Student: Which surface of the target does this nanobody cover? The target is a two-component system response regulator from a Thermoplasmatota archaeon, possibly just one domain of it.

Target sequence: MKKIIAVDDELDLLFTIKKVIEYSNDDYKVTTIDSGKKLFQQLKKETPDLILLDIMMPVENGWEIHKKIKSTPEWSRIPIIFISSVVDDTSKRTAREMGDDYLEKPFTFDDLNTKIKNVLNKIK

Starting nanobody: QVQLVESGGGLVQPRGSLRLSCAASGFTDSPLVMSWYRQAPGKEREMVSTIYLLIDGTNYSDSVKGRFTISRDNAKNTVYLHMNSLKPEDTAVYYCNAETPDENPWGQGTQVTVSS

Co-folded model of the target and the binder:
Amino acid sequence: MKKIIAVDDELDLLFTIKKVIEYSNDDYKVTTIDSGKKLFQQLKKETPDLILLDIMMPVENGWEIHKKIKSTPEWSRIPIIFISSVVDDTSKRTAREMGDDYLEKPFTFDDLNTKIKNVLNKIK
Amino acid sequence: QVQLVESGGGLVQPRGSLRLSCAASGFTDSPLVMSWYRQAPGKEREMVSTIYLLIDGTNYSDSVKGRFTISRDNAKNTVYLHMNSLKPEDTAVYYCNAETPDENPWGQGTQVTVSS
């Protein structure tokens, strides 16, 4: 079973993401989280196979959260897919240089599932 | 007072077509997920098709793929099921379902009967 955490402050989008991913693959389990604080509490309990991380969030944005994850040895290898409404070419390049990926809003069912499959298939 | 009202059911010949409608009202915000389910006599209720609001995409059961099409009119908060190439095994009560994080209401159902 692959464990996925989705982090976004838009609760309706989180609900929809969970439905889409879990419908597409019975082996995927999505935990939805709406803040950096709750994310770090969850990471201390259990390490996921993948984090979907929204960039534009209040209090602590996705870049700040990403930096904390990558600077923590026990979490630094967790693959991350960023989710954003606006992602310039520089931000896309930076994510890829860190070994991570991105998904631009709005996205389709197929885009989401393809990104997840590609990342999880690289983890052997 | 959230309501889902199905319409468009009836008696149809094999290889015929029907369009079902499901009008949603009373929601504070538009439903995030809308689906059609069906239940034939003596069988469990099964998913037929699903459409999402915030993520572009649709799902179909294998038994209806290629024959049925789900669509959504967001301005009217209405979901349609276009049923083509109907078969006797499509005979069932068809139910509309809507989902939000807080609510998961069902319609009363509409009967579709495909003559054998």

Tutor: It covers a largely hydrophobic helix face, running from target Asp12 past Phe15 and Lys19 to Tyr23, and the neighboring loop from Phe107 to Phe109. Numbering is sequential along each chain and follows no antibody scheme. All structures and binding changes here come from a computational model, not from measurement.

Student: Take the nanobody changes p.Asp56Asn, p.Glu99Met and p.Asn104Asp. Asp56 in CDR2 touches target Thr108 and shares a backbone hydrogen bond with Phe109. In CDR3, Glu99 touches target Phe15 and forms a salt bridge with Lys19, while Asn104 has no consistent contact.

Tutor: Computed binding goes down sharply, so the starting design remains the current lead. No reliable pose emerges. Methionine cannot form the salt bridge, which may matter, but the changes cannot be judged separately.

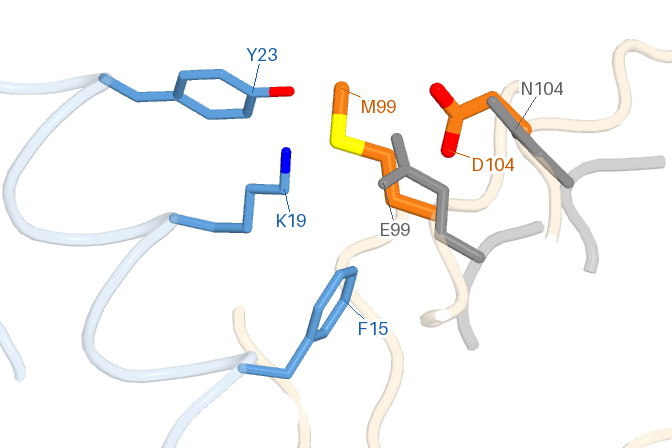
Nanobody changes p.Glu99Met and p.Asn104Asp with target Phe15, Lys19 and Tyr23, showing old side chains in gray, new ones in orange and target residues in blue. The close-ups each come from a single predicted structure, whose polar contacts are dashed; only those that persist from model to model count as bonds in the text.

Student: What about p.Tyr52Phe with p.Pro101Leu? Tyr52 in CDR2 rests on target Thr16, Val20 and Phe109, and Pro101 in CDR3 on Phe15.

Tutor: This variant outperforms the start in silico and becomes the current lead. Phe52 keeps target Val20 and Phe109 and reaches Lys19 and Tyr23, while Leu101 adds Leu11 and Asp12. Without its hydroxyl, the ring may suit this greasy patch better, though either change could be responsible.

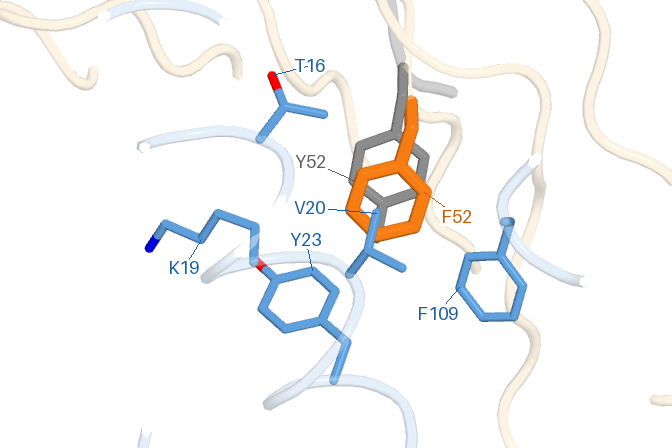
Change p.Tyr52Phe with target Thr16, Lys19, Val20, Tyr23 and Phe109.

Student: And p.Leu32Ile with p.Leu54Phe? Leu32 in CDR1 lies against target Asp12 and Phe15, and Leu54 in CDR2 against Asp12, Leu13 and Thr16.

Tutor: The pair is predicted to be highly deleterious. Ile32 trades target Asp12 for Thr16, and Phe54 retains only Asp12. Both remain hydrophobic, so shape probably matters at this end of the helix.

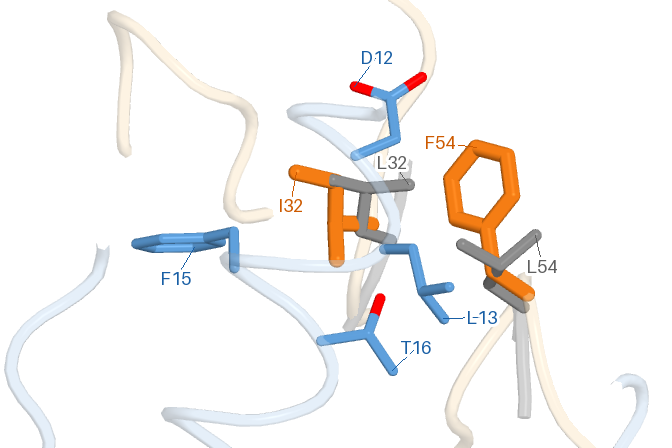
Changes p.Leu32Ile and p.Leu54Phe with target Asp12, Leu13, Phe15 and Thr16.

Student: How do p.Phe52Met and p.Leu101Ser fare? Phe52 sits among target Lys19, Val20, Tyr23 and Phe109, and Leu101 covers Leu11, Asp12 and Phe15.

Tutor: They are expected to reduce affinity greatly, and the model cannot place the nanobody with confidence. Exchanging a rigid ring for a flexible chain, and leucine for a small polar residue, plausibly weakens packing at both sites.

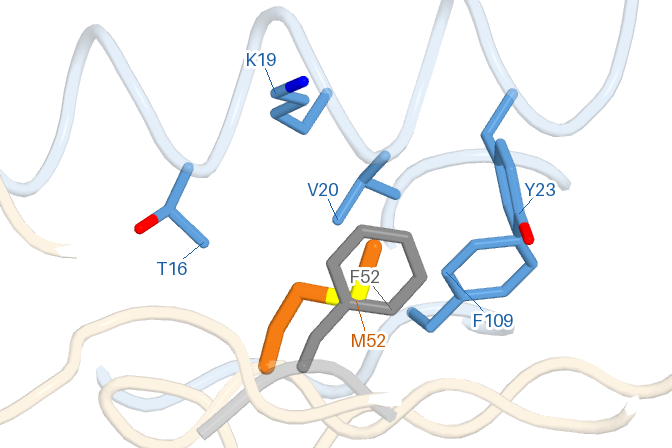
Change p.Phe52Met with target Thr16, Lys19, Val20, Tyr23 and Phe109.

Student: What does p.Asp56Pro do alone? Asp56 still touches target Thr108 and bonds to the Phe109 backbone.

Tutor: Computed binding goes up, and Pro56 joins Phe52 and Leu101 in the current lead. The backbone hydrogen bond survives, and nanobody Ile55 regains a contact with target Ile17 that the previous lead had lost. Proline can still accept that bond through its carbonyl, and its ring may hold the CDR2 turn in a suitable shape.

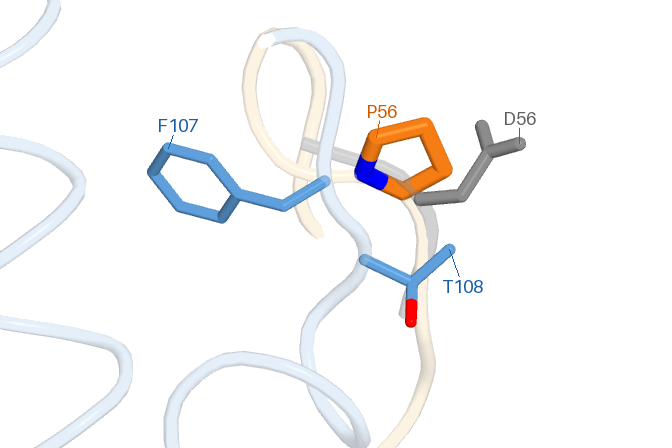
Change p.Asp56Pro with target Phe107 and Thr108.

Student: Consider p.Phe52Tyr, p.Pro56Asn and p.Leu101Pro. Phe52 now spans target Thr16, Lys19, Val20, Tyr23 and Phe109, Pro56 makes the backbone bond, and Leu101 covers Leu11, Asp12 and Phe15.

Tutor: That variant badly underperforms the current lead in silico. Tyr52 loses target Thr16 and Tyr23, Pro101 keeps only Phe15, and Asn56 has no lasting contact. Losing the backbone bond may be costly, but the two reversions could contribute too.

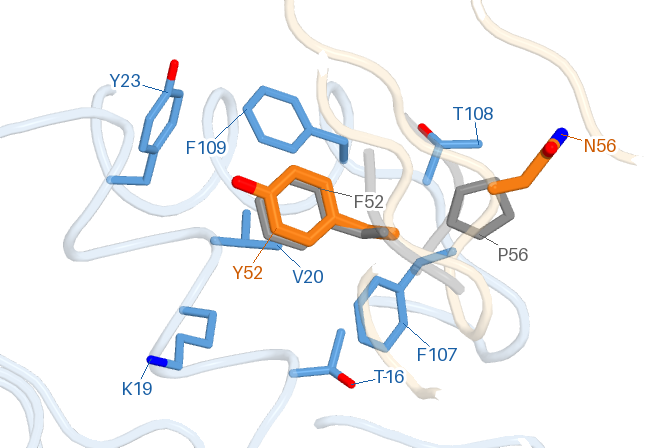
Changes p.Phe52Tyr and p.Pro56Asn with target Thr16, Lys19, Val20, Tyr23 and Phe107 to Phe109.

Student: And p.Thr100Asp, in CDR3, where the threonine only grazes target Phe15?

Tutor: It is predicted to be neutral, and the current lead stands. Asp100 grazes Phe15 just as lightly, although nanobody Leu101 loses target Asp12. Position 100 seems peripheral enough to accept a charge.

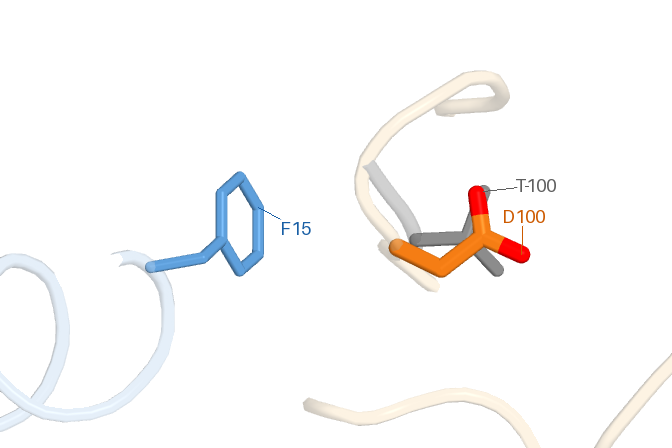
Change p.Thr100Asp with target Phe15.

Student: Suppose p.Thr100Asp comes with p.Leu101Pro, replacing the leucine on target Leu11, Asp12 and Phe15.

Tutor: The combination is predicted to be tolerated, with no real gain, so it is not adopted. Pro101 touches only target Phe15, and nanobody Leu54 slips off Leu13. Leucine's extra reach appears dispensable, which suggests that Phe52 supplied the earlier benefit when the two arrived together.

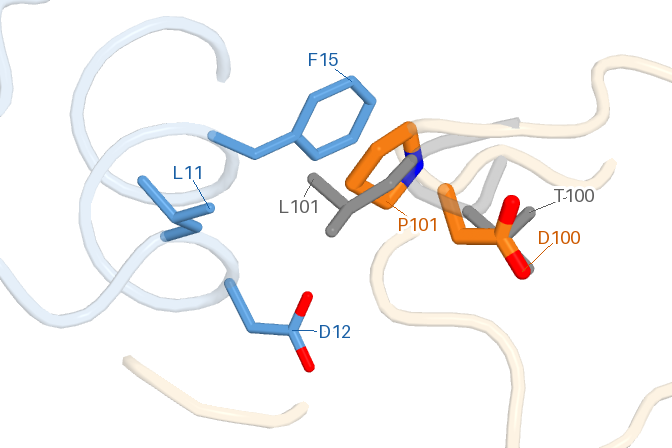
Changes p.Leu101Pro and p.Thr100Asp with target Leu11, Asp12 and Phe15.

Student: What of p.Phe52Leu with p.Leu54Gln? The ring lies between the target's helix and Phe109, and Leu54 touches Asp12, Leu13 and Thr16.

Tutor: Computed binding falls steeply, with no dependable pose to inspect. Leucine offers less surface than the ring, and glutamine brings a polar amide beside target Leu13. Either could undermine CDR2 packing.

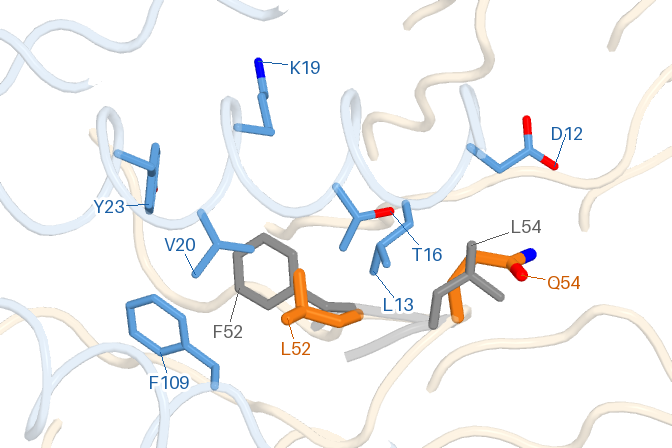
Changes p.Phe52Leu and p.Leu54Gln with target Asp12, Leu13, Thr16, Lys19, Val20, Tyr23 and Phe109.

Student: How about p.Leu32His and p.Leu101Asp? Both leucines touch target Asp12 and Phe15, and Leu101 also reaches Leu11.

Tutor: These are predicted to be very damaging. His32 keeps only target Asp12, and Asp101 puts its negative charge close to that same aspartate. Repulsion is a likely cost, as is the loss of both contacts with Phe15.

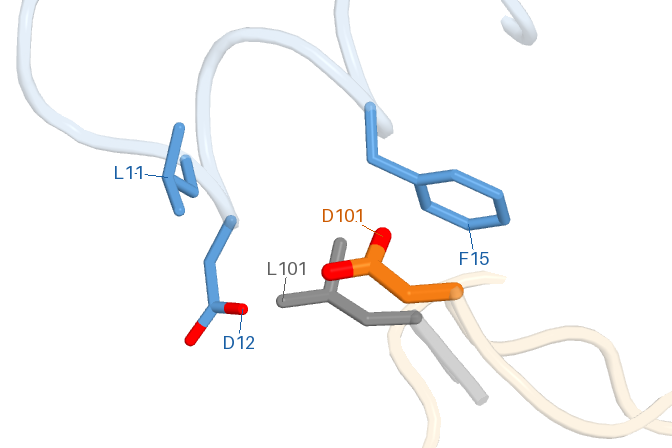
Change p.Leu101Asp with target Leu11, Asp12 and Phe15.

Student: Take p.Ile55Ser, p.Pro56His and p.Glu99Val. Ile55 nestles among target Leu13, Thr16, Ile17, Val20, Phe107 and Thr108, and Pro56 bonds to Phe109. Glu99 touches Phe15, pairs with Lys19 and, in the current lead, hydrogen-bonds to Tyr23.

Tutor: A large drop in affinity is expected. The nanobody adopts a different pose, with Ser55 touching target Phe15 and hydrogen-bonding to Asp12, Val99 on Phe109, and His56 lacking a stable partner. Removing a hydrophobic anchor and the polar links together probably leaves too little to fix the original orientation.

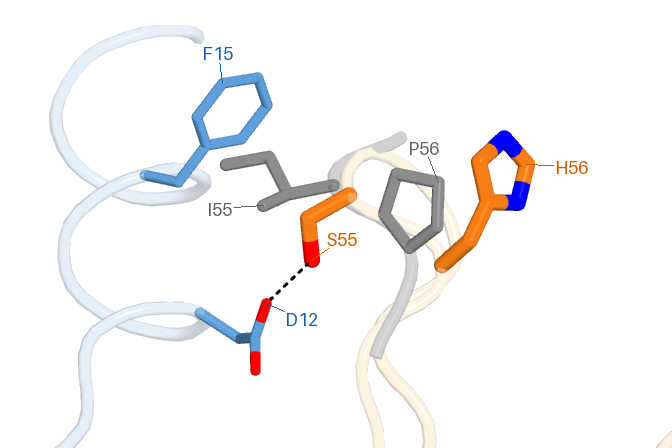
Changes p.Ile55Ser and p.Pro56His with target Asp12 and Phe15, the old nanobody overlaid on the new pose.

Student: And p.Leu32Gln, p.Leu54Ile and p.Ile55Met? Leu32 touches target Asp12 and Phe15, Leu54 touches Asp12, Leu13 and Thr16, and Ile55 fills the hollow between helix and loop.

Tutor: In silico, this variant underperforms by a wide margin, and its placement is uncertain. Glutamine adds polarity while the other changes alter branching, so a poorer fit is plausible, but there are no trustworthy contacts to show where.

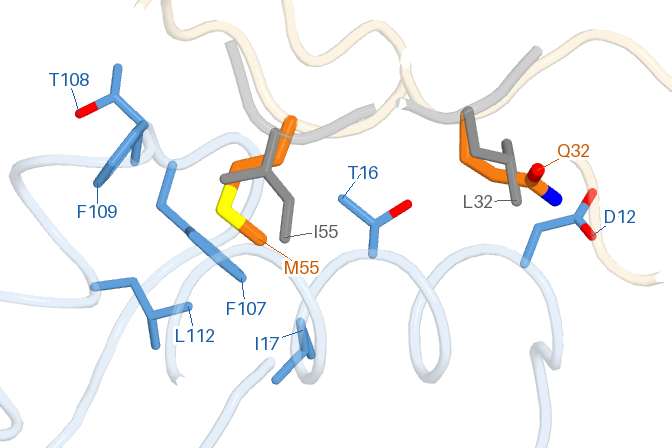
Changes p.Ile55Met and p.Leu32Gln with target Asp12, Thr16, Ile17, Phe107 to Phe109 and Leu112.

Student: What happens with p.Thr50Val and p.Leu54Trp? Thr50 in CDR2 leans on target Tyr23, and Leu54 on Asp12, Leu13 and Thr16.

Tutor: Computed binding goes down. Val50 still touches target Tyr23, which gains a hydrogen bond from nanobody Tyr37, but Trp54 misses Leu13. Phe54 missed it too, so an aromatic ring may fit poorly here, although neither is tested alone.

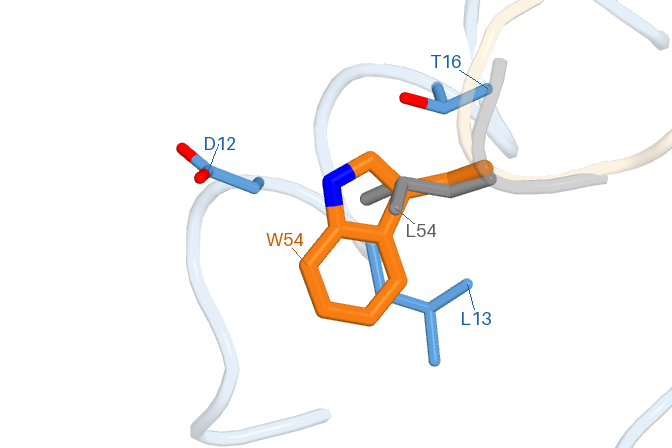
Change p.Leu54Trp with target Asp12, Leu13 and Thr16.

Student: And p.Leu32Asp with p.Ile55Leu? Leu32 rests on target Asp12 and Phe15, while Ile55 reaches from the helix across to Phe107 and Thr108.

Tutor: The predicted effect is strongly deleterious. Leu55 keeps the isoleucine's partners except target Thr108, whereas Asp32 exchanges its packing for a hydrogen bond to Thr16. An acid near target Asp12 is the likelier problem, though Leu55 is not cleared.

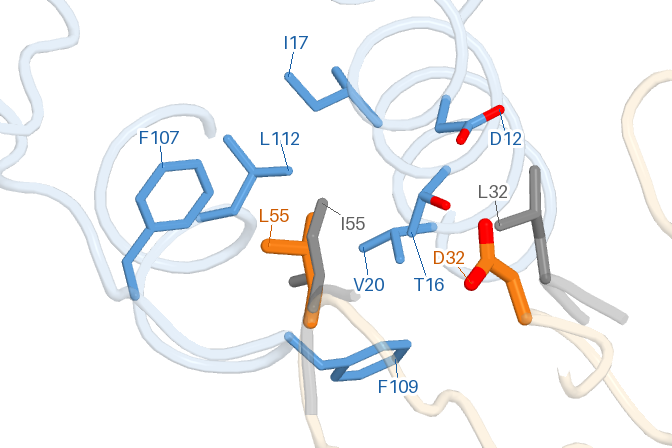
Changes p.Ile55Leu and p.Leu32Asp with target Asp12, Thr16, Ile17, Val20, Phe107, Phe109 and Leu112.

Student: What about p.Val33Tyr and p.Gly57Trp? Val33 in CDR1 touches target Lys19, and Gly57 in CDR2 just brushes Phe109.

Tutor: They are expected to cut affinity substantially. Tyr33 stays on target Lys19, and Trp57 spreads over Val20, Tyr23, Ser24 and Phe109. However, nanobody Thr50 loses target Tyr23, Phe52 loses Phe109 and Glu99 loses Phe15. The added bulk seems to displace existing packing.

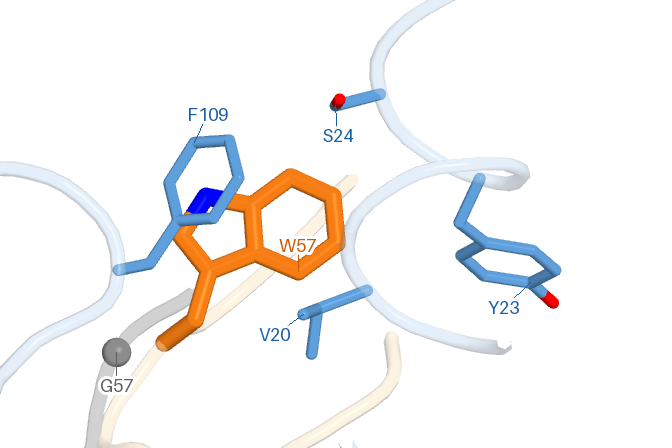
Change p.Gly57Trp with target Val20, Tyr23, Ser24 and Phe109.

Student: Consider p.Thr50Ile, p.Phe52Val and p.Leu54Met. Thr50 touches target Tyr23, Phe52 stretches from Thr16 to Tyr23 and Phe109, and Leu54 meets Asp12, Leu13 and Thr16.

Tutor: The current lead outperforms this variant in silico. Val52 falls short of target Lys19 and Tyr23, Met54 loses Thr16, and Ile50 adds Phe109. The larger residue at 50 may partly make up for the missing ring, but apparently not enough.

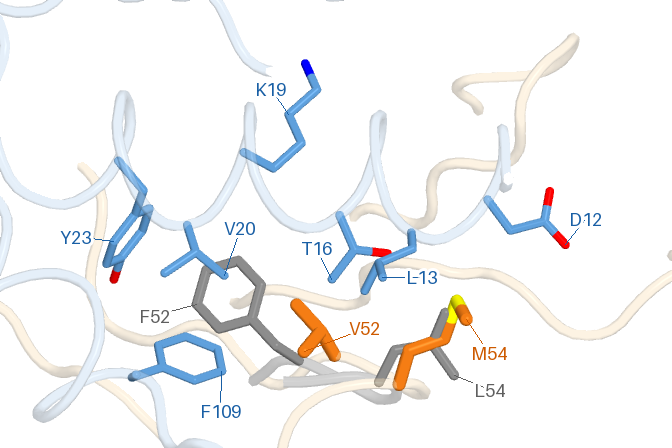
Changes p.Phe52Val and p.Leu54Met with target Asp12, Leu13, Thr16, Lys19, Val20, Tyr23 and Phe109.

Student: How do p.Leu32Asn and p.Ser35Glu do? Leu32 lies on target Asp12 and Phe15, and Ser35, also in CDR1, scarcely reaches Tyr23.

Tutor: Together they are predicted to be severely damaging. Asn32 only skims target Asp12 and Thr16, Glu35 finds no regular partner, and nanobody Glu99 loses its hydrogen bond to Tyr23. Lost packing on Phe15 and an unpaired charge could both contribute.

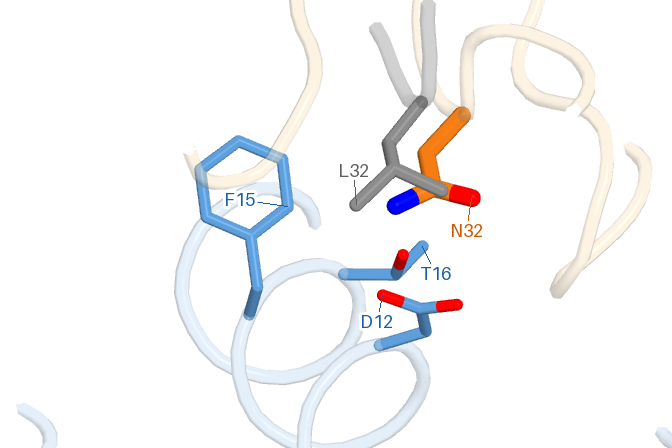
Change p.Leu32Asn with target Asp12, Phe15 and Thr16.

Student: And p.Leu32Ile, p.Phe52Tyr and p.Asn59Val? Leu32 covers target Asp12 and Phe15, and Phe52 the patch around Val20. Asn59 in CDR2 touches target Phe109 and hydrogen-bonds to the Tyr23 backbone.

Tutor: Computed binding goes far down, and no convincing pose is found. Valine cannot make that side-chain hydrogen bond, but Ile32 and Tyr52 each appear in other underperforming variants, so the cause is unresolved.

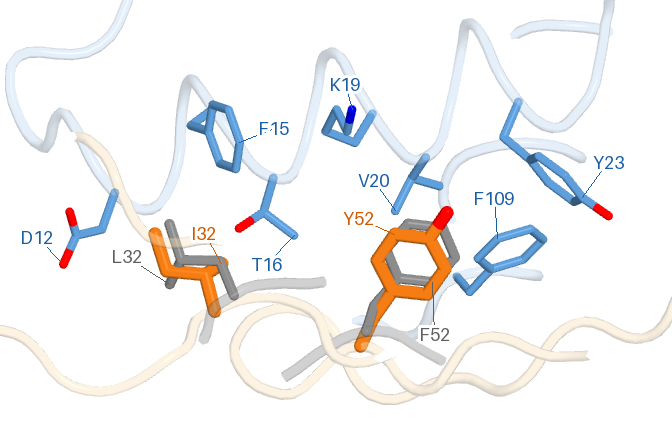
Changes p.Phe52Tyr and p.Leu32Ile with target Asp12, Phe15, Thr16, Lys19, Val20, Tyr23 and Phe109.

Student: What about p.Leu53Lys, p.Thr100Asp and p.Leu101Pro? Leu53 in CDR2 has no consistent target contact, Thr100 grazes target Phe15, and Leu101 covers Leu11, Asp12 and Phe15.

Tutor: This combination is predicted to be advantageous and becomes the current lead. Asp100 and Pro101 behave as before, nanobody Pro56 gains target Thr108, and Leu54 loses Thr16. The two CDR3 changes were neutral together, so Lys53 appears to make the difference in this background. It has no steady contact itself, so the contacts do not explain why. Long-range attraction to acidic target residues such as Asp12 is one possibility.

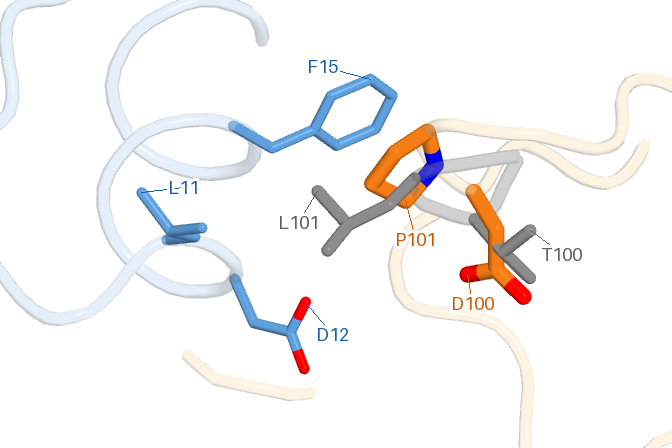
Changes p.Leu101Pro and p.Thr100Asp with target Leu11, Asp12 and Phe15.

Student: Which design is best overall?

Tutor: That one, which far outperforms the start in silico and has a confidently modelled interface. It carries p.Tyr52Phe, p.Leu53Lys, p.Asp56Pro and p.Thr100Asp, with position 101 back to its original proline.

Final nanobody: QVQLVESGGGLVQPRGSLRLSCAASGFTDSPLVMSWYRQAPGKEREMVSTIFKLIPGTNYSDSVKGRFTISRDNAKNTVYLHMNSLKPEDTAVYYCNAEDPDENPWGQGTQVTVSS

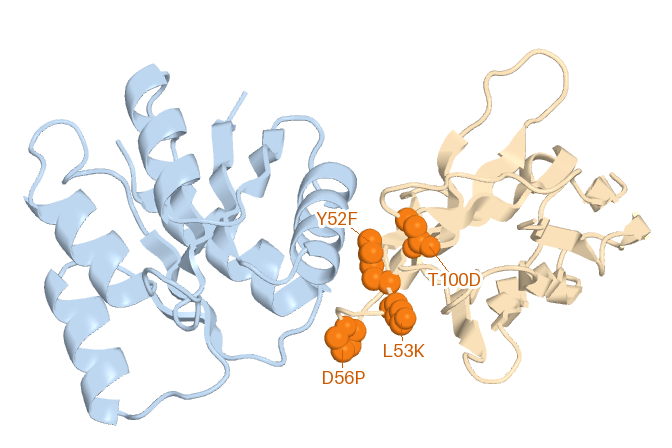
The whole final complex, with the target in pale blue, the nanobody in pale orange and side chains that differ from the start as orange spheres.

Student: So what does this target want from a binder?

Tutor: The predictions favor a closely fitted hydrophobic CDR2: phenylalanine at 52 against target Val20, Tyr23 and Phe109, leucine at 54 against Leu13, and isoleucine at 55 between helix and loop. Proline at 56 preserves the backbone bond to target Phe109, and lysine is favored at 53. Target Phe15 is best covered by leucine at 32, with proline or leucine at 101. The favored polar links are nanobody Glu99 to target Lys19 and Tyr23, and nanobody Asn59 to the Tyr23 backbone, while position 100 accepts threonine or aspartate.

The predictions disfavor acids at 32 or 101 near target Asp12, other polar residues at 32, loss of the ring at 52, and large aromatics at 33, 54 or 57. Those warnings rest on combined changes, so each is less certain for any single position.